Biochemist: The target is a flagellar protein from an unclassified Clostridium: MNFKKCLRCGCFFSSIDDICPNCAPKDNFEMSKLKNFLTNQVEDASVADISKGTGIDESNINRFMNNKDFIKAVKKEKNNIDINL

The starting antibody Fv, with heavy chain (HC) and light chain (LC) each numbered sequentially: VH: EVQLQESGPSLVKPSQTLSLTCSVTGDSVTSGWWSWIRKFPGNKLEYMGYIDRDGDTYYHPSLKSRISITRDTSKNQYYLQLNSVTTEDTATYYCARSSRGYWGQGTSVTVSS VL: DIVLTQSPATLSVTPGDSVSLSCRASQSIGQFLHWYQQKSHESPRLLIKYASILESGIPSRFSGSGSGTDFTLSINSVETEDFGMYFCQQSYNRPATFGGGTKLEIK

Structural biologist: All structures and binding outcomes here are computed, and none has been checked by experiment.

Biochemist: What does LC Y50L do?

Structural biologist: Predicted binding is stronger, so this mutant becomes the baseline. In CDR-L2, leucine lies against target D49 and K52, as tyrosine did, while LC Q31 and S52 gain hydrogen bonds to K52. The smaller side chain may let these neighbours settle around the lysine.

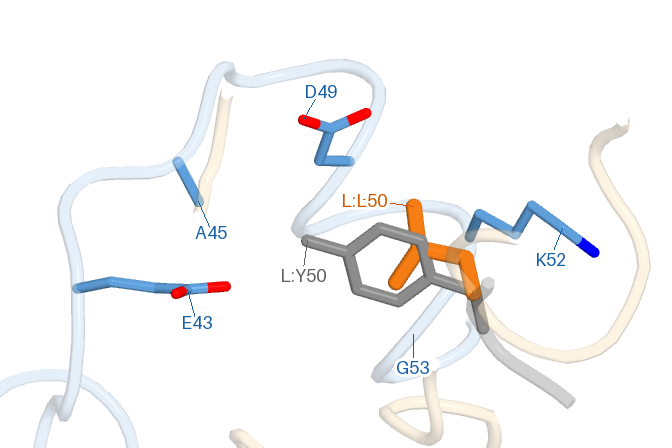
LC Y50L near target D49 and K52, with the old side chain gray, the new one orange and target residues blue. Throughout, dashed lines are the polar contacts of just the one model drawn; the text follows the consensus of the predictions, so the two can differ.

Biochemist: How about LC Q31F, in CDR-L1?

Structural biologist: It is a far poorer predicted binder, and we keep the baseline. Glutamine hydrogen-bonds to target K52 and pairs backbone to backbone with G53. Phenylalanine has no polar tip and holds no lasting contact. Even the backbone bond goes, suggesting that the loop shifts.

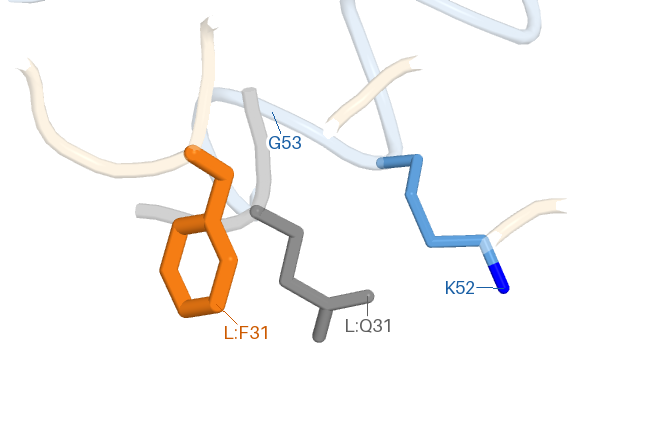
LC Q31F with target K52 and G53.

Biochemist: And HC R53E together with HC R97Y?

Structural biologist: Predicted binding is about the same, so neither edit is kept. The arginines, in CDR-H2 and CDR-H3, each form a salt bridge with target D44. The glutamate makes no stable contact, and the tyrosine only grazes D44. Those bridges seem dispensable, although new contacts from LC R94 to target Q41 and V42 may compensate.

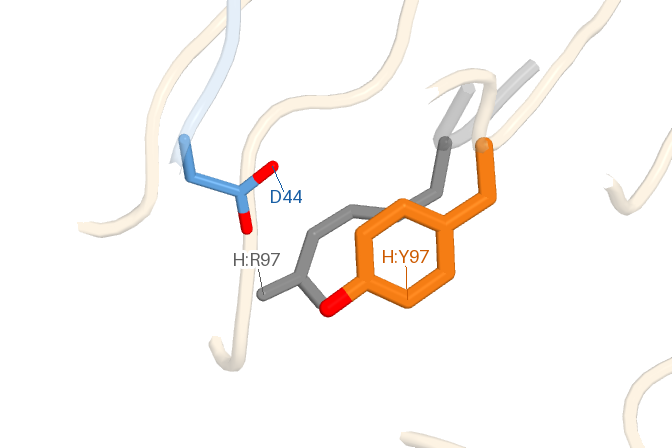
HC R97Y with target D44.

Biochemist: What happens with LC F32Y?

Structural biologist: This mutant is expected to be a much weaker binder and is set aside. The CDR-L1 phenylalanine rests on target F37, G53 and T54. Tyrosine keeps F37 and G53 but loses T54, and LC Q31 loses its backbone bond to G53. The added hydroxyl probably doesn't fit this snug, largely nonpolar spot.

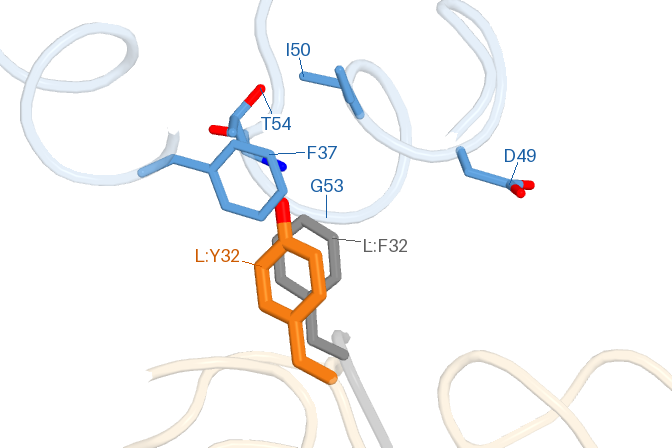
LC F32Y with target F37, G53 and T54.

Biochemist: What about HC Y50K, in CDR-H2?

Structural biologist: Predicted binding hardly changes, and the baseline stays. Tyrosine hydrogen-bonds to the backbone of target Q41 and leans on V42, whereas lysine merely brushes V42. Meanwhile HC R53 gains a salt bridge to target D82 and a hydrogen bond to N84, possibly offsetting the loss.

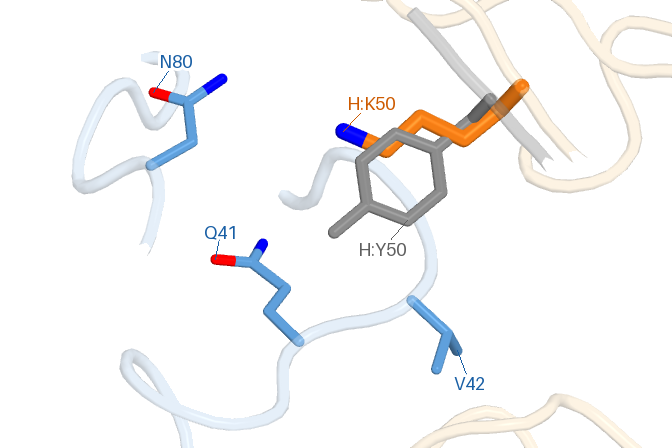
HC Y50K with target Q41 and V42.

Biochemist: And LC A96W, in CDR-L3?

Structural biologist: Predicted binding is far weaker, so the alanine stays. Its methyl group sits against target V42. The mutant has no reliable pose from which to read contacts, but a tryptophan plausibly fills the space that valine needs.

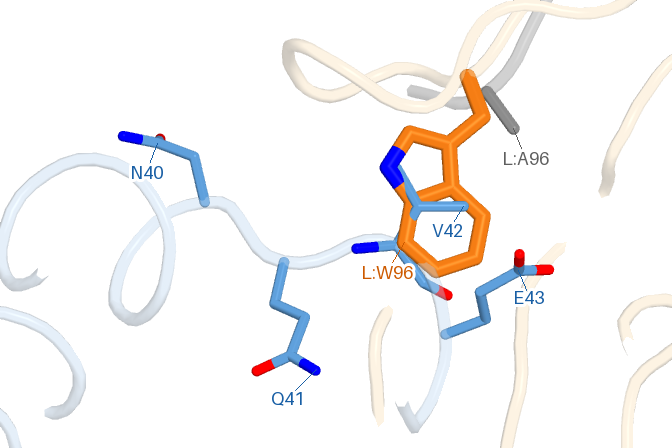
LC A96W overlaid on the baseline's pose, with target V42 and E43.

Biochemist: How does LC Q31N fare?

Structural biologist: It is a much poorer predicted binder and is dropped. Asparagine keeps the amide but is a methylene shorter, and it only skims target K52 and G53, where glutamine made hydrogen bonds. Taken with the phenylalanine mutant, this suggests the position needs both reach and a polar end.

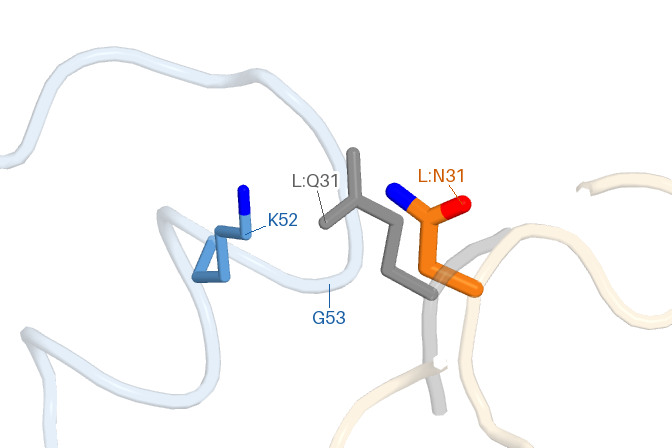
LC Q31N with target K52 and G53.

Biochemist: What do LC I53L and LC N93K do together?

Structural biologist: The pair gives a better predicted binder, and both edits enter the baseline. Leucine in CDR-L2 still touches target K52, and lysine in CDR-L3 lies against N40, as asparagine did. LC S91 gains contact with target V42. Such similar contacts don't explain the gain, and this mutant alone cannot separate the edits.

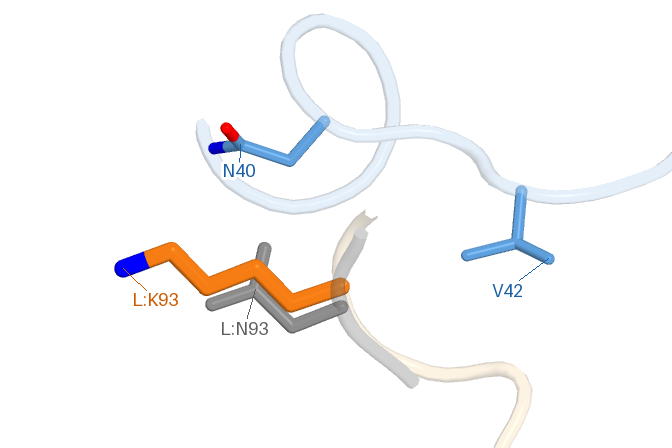
LC N93K with target N40 and V42.

Biochemist: What about LC F32R?

Structural biologist: We expect a far weaker binder, so phenylalanine stays. Its ring covers target F37, G53 and T54, while the arginine mutant cannot be placed with confidence. As with tyrosine, a longer side chain with a polar end seems ill suited to this patch.

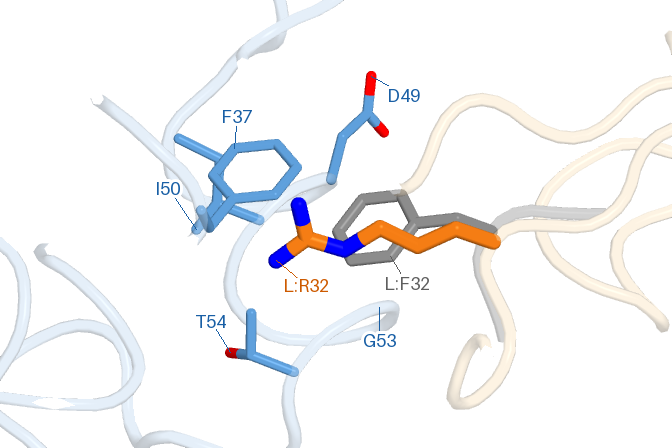
LC F32R overlaid on the baseline's pose, with target F37, G53 and T54.

Biochemist: And LC G30L, in CDR-L1?

Structural biologist: Predicted binding is stronger, making this the new baseline. Glycine scarcely reaches target G53, but leucine nestles against K33 and T54, probably covering nonpolar surface that lay unused. LC Q31 also gains a hydrogen bond to the backbone of target K52, although LC S91 loses one to E43.

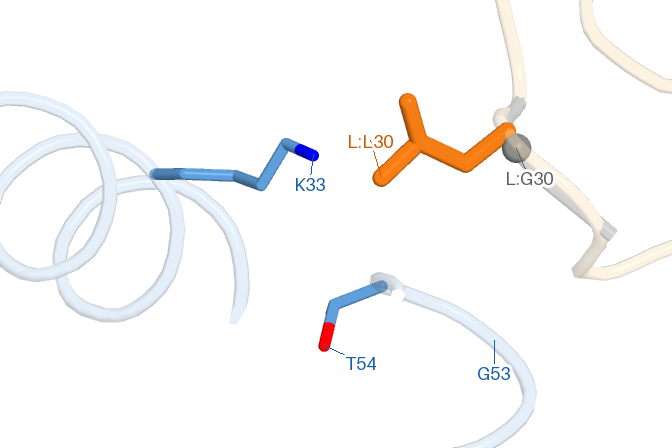
LC G30L with target K33, G53 and T54.

Biochemist: What comes of HC W33K, in CDR-H1?

Structural biologist: It is a poorer predicted binder and isn't kept. Tryptophan spreads across the target loop from Q41 to D44. Lysine gains a salt bridge and a backbone hydrogen bond with D44, but gives up Q41 and V42 and sits near the like charge of target K78. HC R53 also loses its bridge to D44. Broad coverage appears to be worth more than the new charge pair.

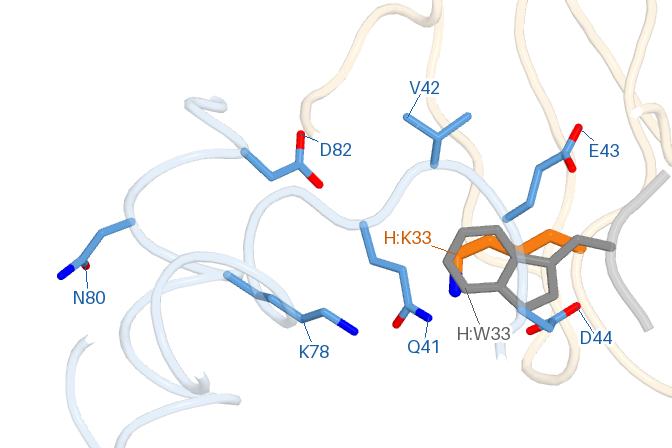
HC W33K with target Q41, V42, E43, D44 and K78.

Biochemist: How about LC L50A?

Structural biologist: Predicted binding is weaker, so leucine remains. Alanine keeps the backbone hydrogen bond and contact with target K52 but no longer reaches D49. Since leucine also outperforms tyrosine, a medium-sized nonpolar side chain seems to fit best.

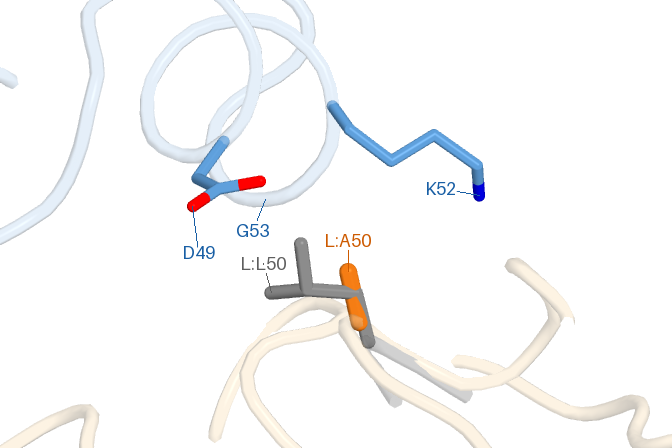
LC L50A with target D49 and K52.

Biochemist: And HC D52T, in CDR-H2?

Structural biologist: It is a comparable predicted binder, and the baseline holds. Neither aspartate nor threonine makes lasting contact with the target, which probably explains the indifference.

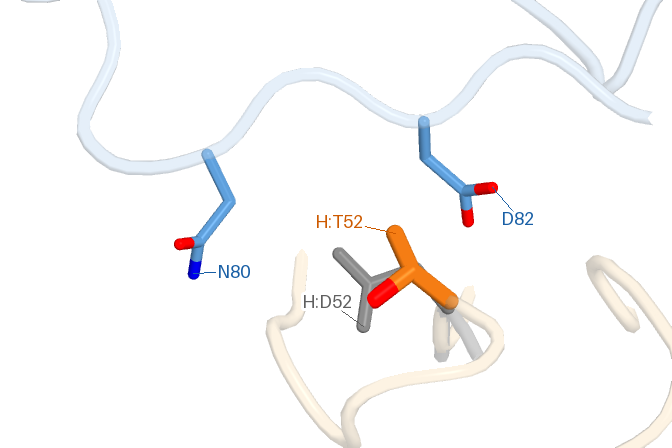
HC D52T with target N80 and D82.

Biochemist: What about HC R97P with LC Y92F?

Structural biologist: This mutant is expected to be a weaker binder, and neither edit carries forward. Proline loses arginine's salt bridge to target D44 and may reshape CDR-H3. In CDR-L3, tyrosine hydrogen-bonds to target N36 and rests on F37, while phenylalanine, lacking the hydroxyl, touches them only lightly. HC R97 was replaced earlier without net cost, but proline is a special case, so either edit could be responsible.

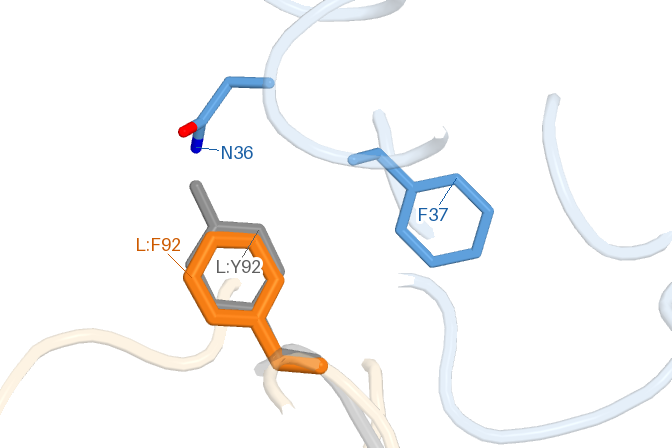
LC Y92F with target N36 and F37.

Biochemist: What does the reversal LC L53I do?

Structural biologist: Predicted binding is essentially unchanged, and leucine stays. Both isomers lie against target K52, though LC L50 loses its backbone bond to that residue. This suggests that LC N93K supplied the earlier pair's gain, with the caveat that the baseline has since changed.

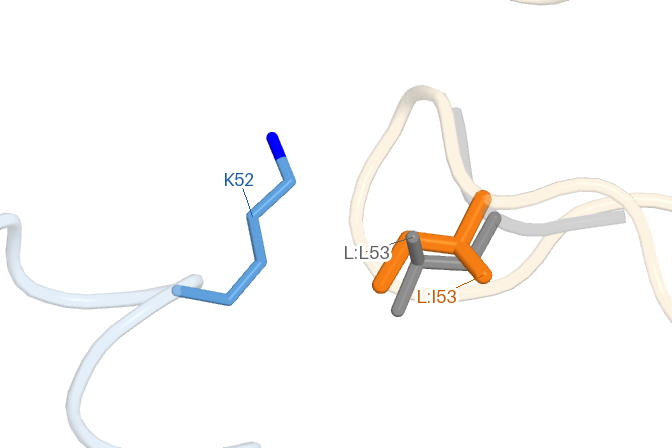
LC L53I with target K52.

Biochemist: And HC S98I, in CDR-H3?

Structural biologist: We expect a binder of similar strength, so the edit isn't adopted. Serine hydrogen-bonds to target E43, and isoleucine simply rests against it. LC S91 picks up a hydrogen bond to E43, perhaps making up the difference.

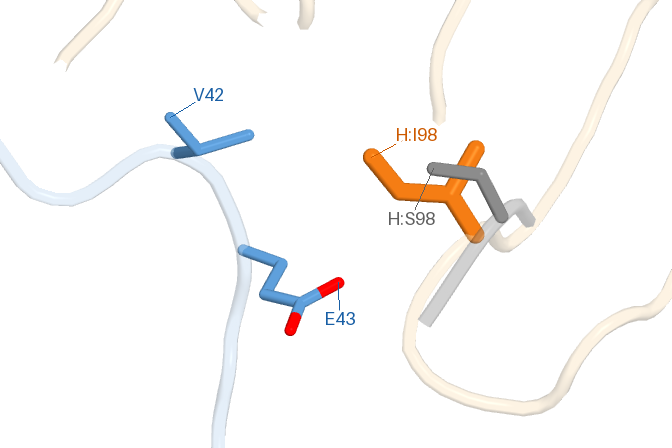
HC S98I with target V42 and E43.

Biochemist: Which design is best overall?

Structural biologist: The one carrying LC G30L, Y50L, I53L and N93K, with the HC unchanged. It has a confidently modelled interface and is a far better predicted binder than the start: VH: EVQLQESGPSLVKPSQTLSLTCSVTGDSVTSGWWSWIRKFPGNKLEYMGYIDRDGDTYYHPSLKSRISITRDTSKNQYYLQLNSVTTEDTATYYCARSSRGYWGQGTSVTVSS VL: DIVLTQSPATLSVTPGDSVSLSCRASQSILQFLHWYQQKSHESPRLLIKLASLLESGIPSRFSGSGSGTDFTLSINSVETEDFGMYFCQQSYKRPATFGGGTKLEIK

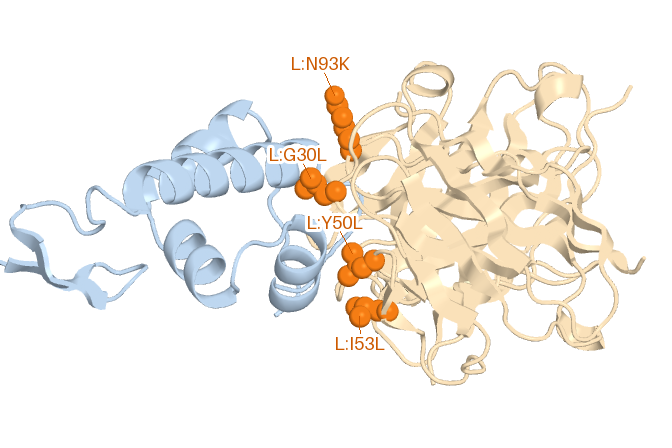
The final complex, with the target pale blue, the binder pale orange and side chains that differ from the start as orange spheres.

Biochemist: So what does this target want from a binder?

Structural biologist: The predictions favor a close LC fit against the target's helices. That means leucine at LC 30 against K33 and T54, glutamine's long polar arm at LC 31 for K52 and G53, and a plain phenyl ring at LC 32 on F37, G53 and T54. At LC 50, a medium-sized nonpolar side chain suits D49 and K52. More tentatively, they favor lysine at LC 93 beside N40 and keeping tyrosine at LC 92 for N36.

On the target's Q41 to D44 loop, they favor tryptophan's broad face at HC 33 and a small residue at LC 96 beside V42. HC 50, 52 and 98 and LC 53 tolerate the replacements tried, and the salt bridges to target D44 appear expendable. The things to avoid are a shorter or aromatic side chain at LC 31, a polar end at LC 32, trimming LC 50 to alanine, bulk at LC 96, and trading the HC 33 ring for a charge.